Edits to a minibinder against a DUF3892 domain-containing protein

The binder covered a tryptophan-bearing loop and an adjoining strand on the target, a DUF3892 domain-containing protein from Gammaproteobacteria. All structures and binding outcomes here were predicted by a computer model, and none was measured.

Target sequence: MADRKVTKTGKGDGNVITKLCNSGEWWSPRSKDDAIDDIDSGRHSYYVMVGSSKVNIHVVNVGGKKHLRTDRDGKGKNNLEELPDC

Starting binder, 93 residues: NLSPKERIIFVFESVLDELSPNATENEIRAVRIFAQIFEYLIDNEFEGENLEAFVEKYRRAVMRYLRRRRLKDSEEYKRLFMFIVEEMLRRLQ

Backbone model:
């Protein structure tokens, strides 16, 4: 039921996001699959700060696979890729 | 309309979320350990709707962990853990 601030991300092949992190939080690191389940179930929401703006993290289906992105259609800028590594 | 599994997860995470804003770095480290053990038991050893029995299983697992590790801060970790367990039981009533 928490709105979770993400400050770092894990990246894999093709800059795919593999986990969400905030080093001061007990839930960090949160795997991609677990974060997707949280969002899809409505249990938790996740966001990043871009400057002073809060930007939500969404689940986007690309080629039958679910991914975490800040752009709704998967065609814009994914702010998660710009965060420091966990 | 939470299942028993969902309910105990919600209670656990709520206690941690309420505790963590005022926690020291050492307390956050302790809570991460407690969360790791909790997640393991939920994934592998949750067998029913007797939530008090599950909390007791969880208590035993964490206490065993703390005893075996002989951590310098073990008394602090025990107090924090007992607080968490007592809050969980209160909310599950």
């Amino acid at each position: 039921m928490a709105d979770r601030k993400v400050t770092k991300t894990g990246k894999g092949d093709g800059n795919v996001i593999t986990k969400l992190c905030n080093s001061g939080e007990w839930w960090s690191p949160r795997s991609k699959d677990d974060a997707i389940d949280d969002i899809d179930s409505g249990r938790h929401s996740y966001y990043v700060m871009v400057g002073s703006s809060k930007v939500n993290i969404h689940v986007v289906n690309v080629g039958g696979k679910k991914h975490l992105r800040t752009d709704r259609d998967g065609k814009g800028k994914n702010n998660l890729e710009e965060l420091p590594d966990c | 309309n939470l299942s028993p599994k969902e309910r105990i997860i919600f209670v656990f995470e709520s206690v941690l979320d309420e505790l963590s804003p005022n926690a020291t770095e050492n307390e956050i480290r302790a809570v991460r350990i407690f969360a790791q053990i909790f997640e393991y038991l939920i994934d592998n050893e949750f067998e029913g709707e007797n939530l008090e029995a599950f909390v007791e299983k969880y208590r035993r697992a964490v206490m065993r962990y703390l005893r075996r590790r002989r951590l310098k801060d073990s008394e602090e970790y025990k107090r924090l853990f007992m607080f968490i367990v007592e809050e969980m039981l209160r909310r599950l009533q």

Two binder helices met at target Trp26. From the first, Glu13 and Leu16 lay against it and Asp17 hydrogen-bonded to it, while Glu13 also bonded to target His44. From the second, Val31, Arg32 and Ala35 touched the same tryptophan, Arg32 bonded to the loop's backbone, and Glu39 formed a salt bridge with target Arg30. Each trial edited the best binder so far, called the parent.

Trial 1, E13P/L16W, reduced predicted binding. Both positions had rested on target Trp26, and the variant could not be placed reliably. Proline may have disturbed the first helix and cost the bond to target His44, or the new tryptophan may have crowded the site.

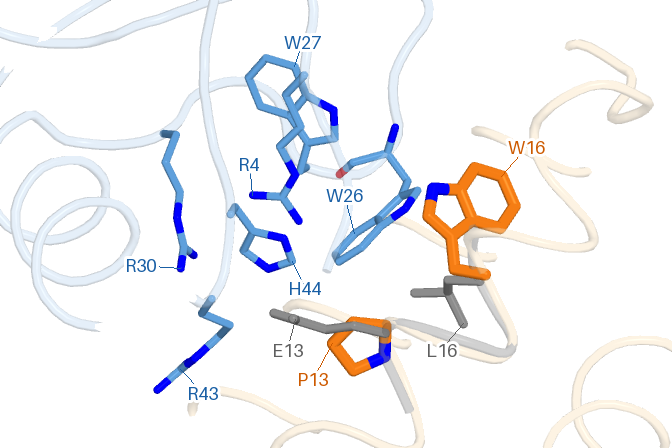
E13P/L16W laid onto the parent's pose near target Trp26 and His44, with old side chains gray, new ones orange and target residues blue. In every panel, a dashed line is a polar contact in that particular model; the discussion ignores those that don't recur across predictions.

In trial 2, R32Q/A35N greatly improved predicted binding and became the parent. Gln32 kept arginine's hydrogen bonds to the backbone of target Ser23 and Glu25 but dropped the one to Ser28, while Asn35 took alanine's place against Trp26. Binder Gln36 gained a bond to the backbone of target Pro29. The shorter, neutral glutamine may have suited the loop better, though this trial did not separate the edits.

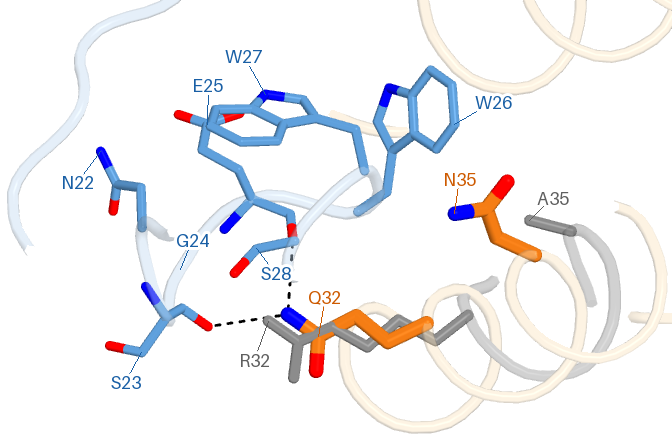
R32Q/A35N beside target Ser23, Glu25, Trp26 and Ser28.

Trial 3 made N35D/D43G, and predicted binding was sharply reduced. No dependable pose emerged. Removing Asp43 should have eased repulsion from target Asp34, but glycine tends to weaken helices, and Asp35 put a charge where a neutral amide had met target Trp26.

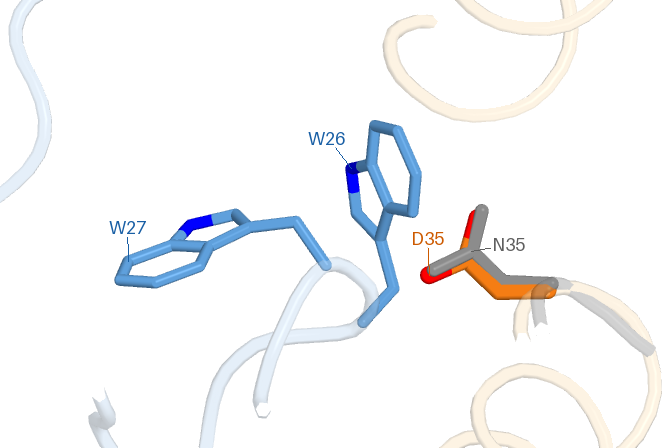
N35D laid onto the parent's pose near target Trp26 and Trp27.

With I28P/E39Q in trial 4, predicted binding was greatly reduced, and the binder's placement became uncertain. Ile28 had only grazed the target loop, but proline there could have distorted the second helix. Neutral Gln39 also could not keep the salt bridge to target Arg30.

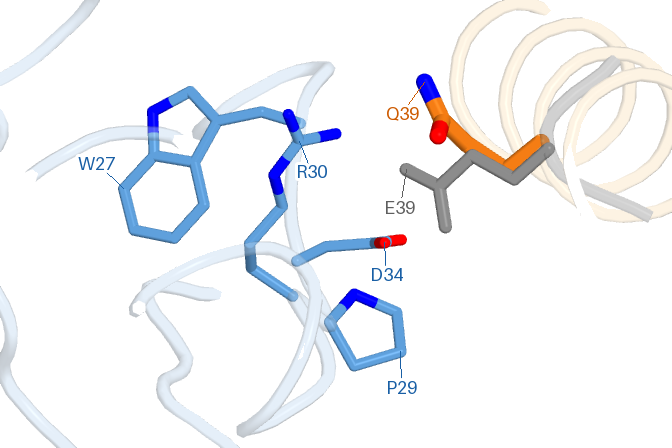
E39Q laid onto the parent's pose near target Arg30 and Asp34.

Trial 5, D17Y/Q32Y, strongly reduced predicted binding. Asp17 had hydrogen-bonded to target Trp26, and Gln32 to the loop's backbone. Bulky tyrosines probably could not reproduce those bonds, although there was no reliable pose to confirm this.

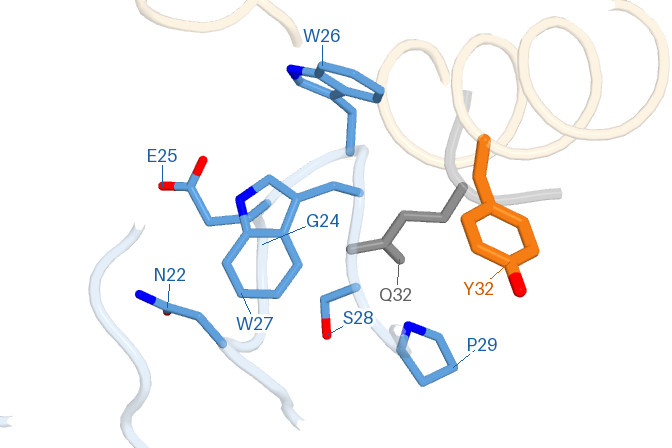
Q32Y beside target Glu25, Trp26 and Ser28.

E13Y/E39D, in trial 6, left predicted binding much reduced and the pose unresolved. In the parent, both glutamates formed salt bridges with target Arg30. Tyrosine removed one charge and aspartate shortened the other's reach, which plausibly weakened the pairing from both sides.

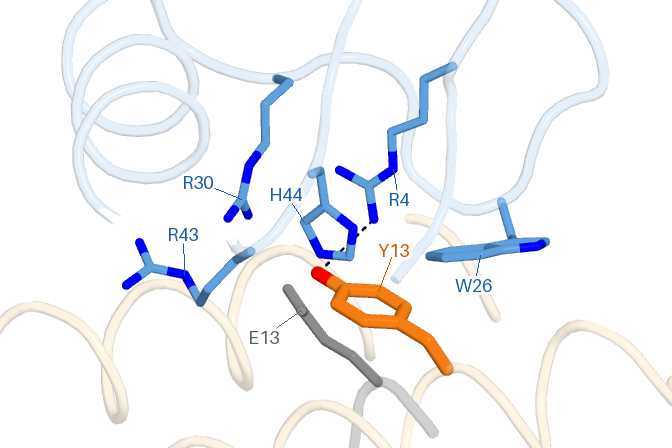
E13Y near target Trp26, Arg30 and His44.

Trial 7 introduced N35Y/E39H and greatly reduced predicted binding. The model found no convincing arrangement. Tyrosine may have been too large for the space beside target Trp26, and histidine lacked the negative charge that had paired with target Arg30.

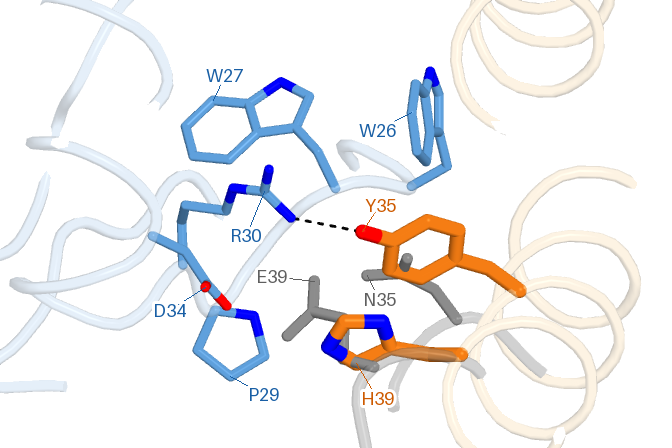
N35Y/E39H near target Trp26, Arg30 and Asp34.

In trial 8, N35L alone reduced predicted binding by a wide margin, leaving no trustworthy pose. A hydrophobic side chain might seem a natural partner for target Trp26, but alanine and asparagine had both fitted here. Leucine's branched end was probably too bulky where a flat amide had found room.

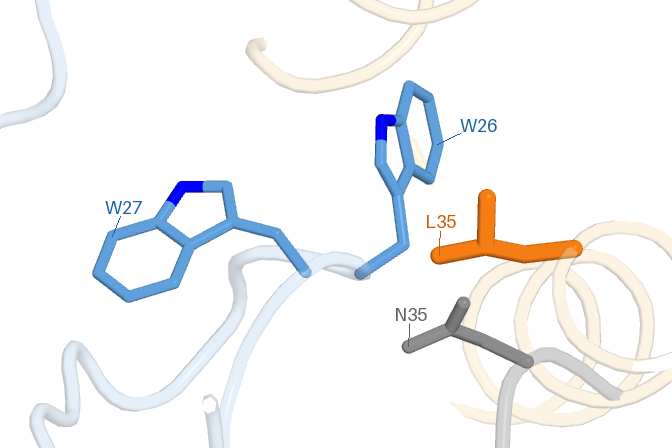
N35L beside target Trp26 and Trp27.

Trial 9, F10Y/Y77H, improved predicted binding, and both edits were kept. Neither position, in the first and fourth helices respectively, made steady contact with the target before or after, and binder Gln36 lost its contacts with target Pro29. The contacts did not explain the gain.

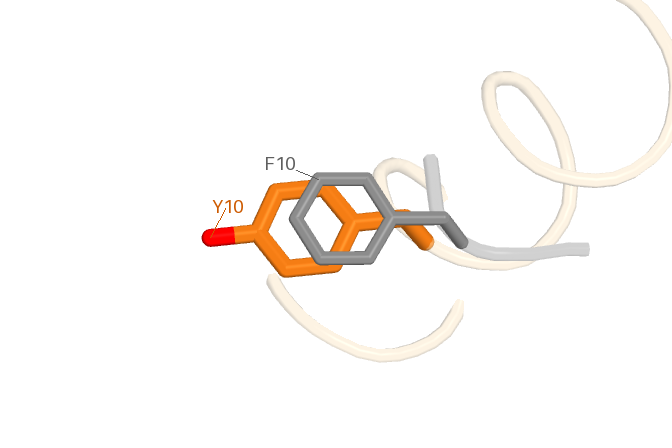
F10Y, with no target residue close enough to be drawn.

After L16M/V31M in trial 10, predicted binding improved, giving a new parent. The methionines, one on each interface helix, lay against target Trp26 as leucine and valine had. Their flexible, sulfur-bearing chains may have fitted the aromatic ring more closely, though either edit could have supplied the benefit.

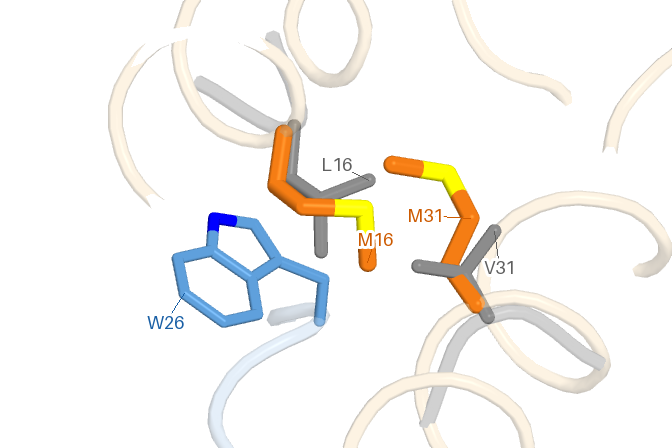
L16M/V31M around target Trp26.

Trial 11, V15I/Q32R, reduced predicted binding. Position 15 had no lasting target contact in either form. Arg32 regained the bond to the backbone of target Ser28, while binder Ile28 lost its packing on target Gly24. Together with trial 2, this suggested that glutamine suited the loop better despite arginine's extra bond, though neither trial isolated the swap.

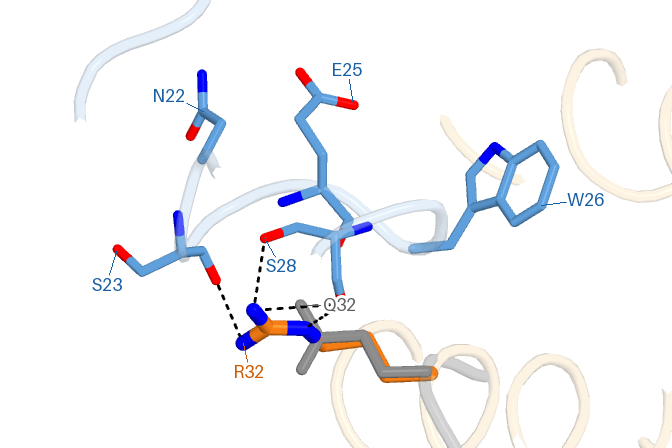
Q32R beside target Ser23, Glu25, Trp26 and Ser28.

In trial 12, M16I/D17L sharply reduced predicted binding. Both new residues still touched target Trp26, but leucine could not accept the hydrogen bond that Asp17 had, and binder Glu13 lost its salt bridge to target Arg30. Hydrophobic contact apparently did not make up for these polar links.

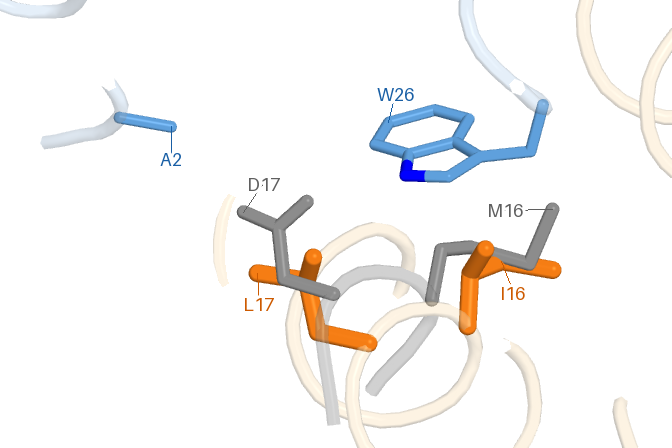
M16I/D17L near target Ala2 and Trp26.

Trial 13, E13D/N35A, left predicted binding essentially unchanged, so the parent stayed. Asp13 kept the bond to target His44 but lost the bridge to Arg30, and Ala35 still met Trp26. New contacts from binder Ile9, Phe12 and Gln36, to target Arg43, Trp26 and Pro29 respectively, may have offset the loss.

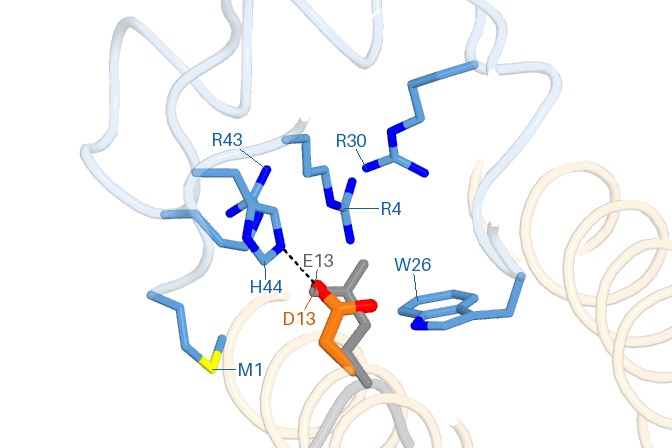
E13D near target Trp26, Arg30 and His44.

With F12P/N35E in trial 14, predicted binding was greatly reduced and no pose was credible. Phe12 had only brushed target Trp26, but proline risked breaking the first helix. Glu35 brought both length and charge next to that tryptophan, so either edit could have been responsible.

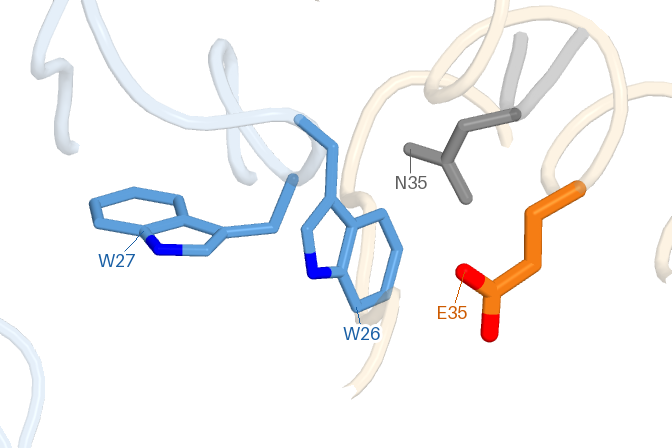
N35E laid onto the parent's pose near target Trp26 and Trp27.

Trial 15, D43K, improved predicted binding and was carried forward. Asp43, in the second helix, had no steady target contact in the parent, although it had sat near target Asp34 in an earlier design. Lysine formed a salt bridge with that aspartate. As this was the only edit, the longer reach and complementary charge were the likely cause.

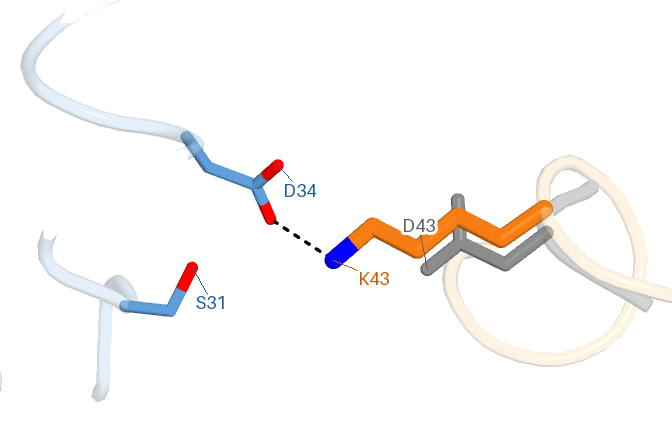
D43K near target Ser31 and Asp34.

E13A/N35S reduced predicted binding in trial 16. Both small residues still touched target Trp26, and binder Phe12 gained contact with it. However, Ala13 gave up the bridge to target Arg30 and the bond to His44. Aspartate had kept the latter in trial 13, which hinted that it mattered, though Ser35 may also have contributed.

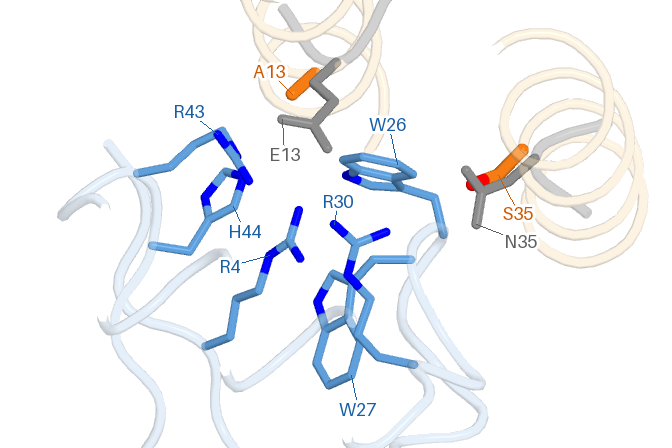
E13A/N35S near target Trp26, Arg30 and His44.

Trial 17 made F12Y/E13R, and predicted binding was reduced. Tyr12 settled against target Trp26, and Arg13 found a salt bridge with target Asp38. Yet arginine lost the bond to target His44 and brought positive charge close to Arg30 and Arg43, which probably outweighed those gains.

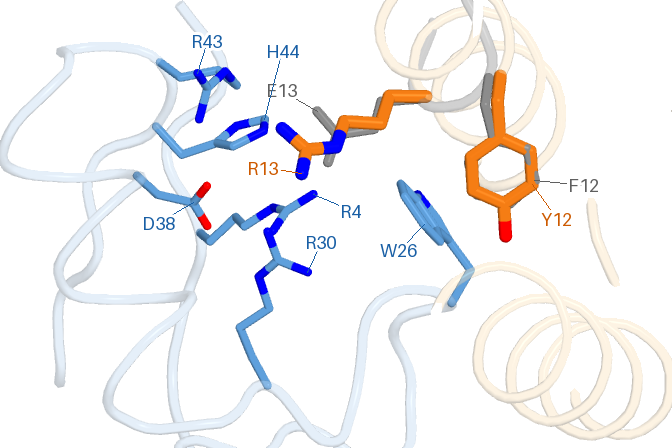
F12Y/E13R near target Trp26, Arg30, Asp38 and Arg43.

In trial 18, M16Y/D17N reduced predicted binding. Both residues stayed against target Trp26, Asn17 preserved the hydrogen bond, and binder Phe12 joined the packing. Binder Glu13, however, lost its bridge to target Arg30, perhaps because the larger tyrosine shifted the first helix.

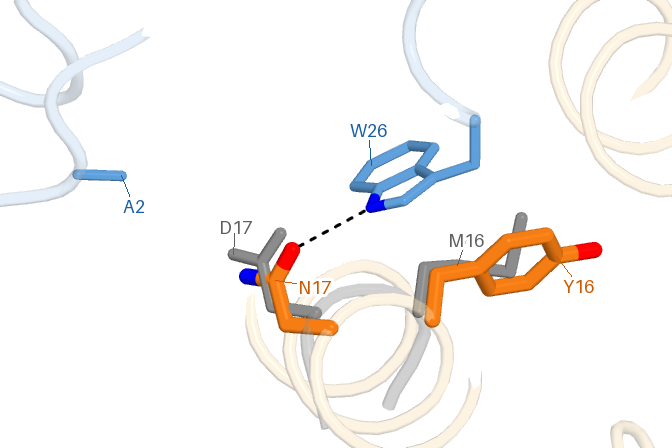
M16Y/D17N near target Ala2 and Trp26.

The best design came from trial 15 and carried F10Y/L16M/V31M/R32Q/A35N/D43K/Y77H. Its predicted binding was greatly improved over the start, and its interface was modelled with confidence.

Final binder: NLSPKERIIYVFESVMDELSPNATENEIRAMQIFNQIFEYLIKNEFEGENLEAFVEKYRRAVMRYLRRRRLKDSEEHKRLFMFIVEEMLRRLQ

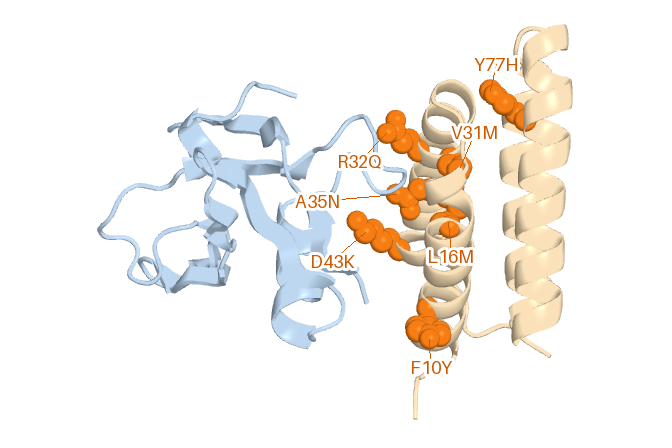
The final complex, with the target pale blue, the binder pale orange and side chains that differ from the start as orange spheres.

The predictions favored a binder that surrounded target Trp26, with methionines at binder positions 16 and 31, a hydrogen-bond acceptor such as aspartate at 17, and a compact asparagine or alanine at 35. Around that core, they favored glutamine at 32 for the loop's backbone, an acidic residue at 13 for target His44 and Arg30, glutamate at 39 for Arg30, and lysine at 43 for target Asp34. The clearest thing to avoid was leucine at 35. On the weaker evidence of paired edits, the predictions also disfavored acidic or aromatic residues at 35, arginine at 13 or 32, large side chains in place of the polar contacts, and proline or glycine within the interface helices.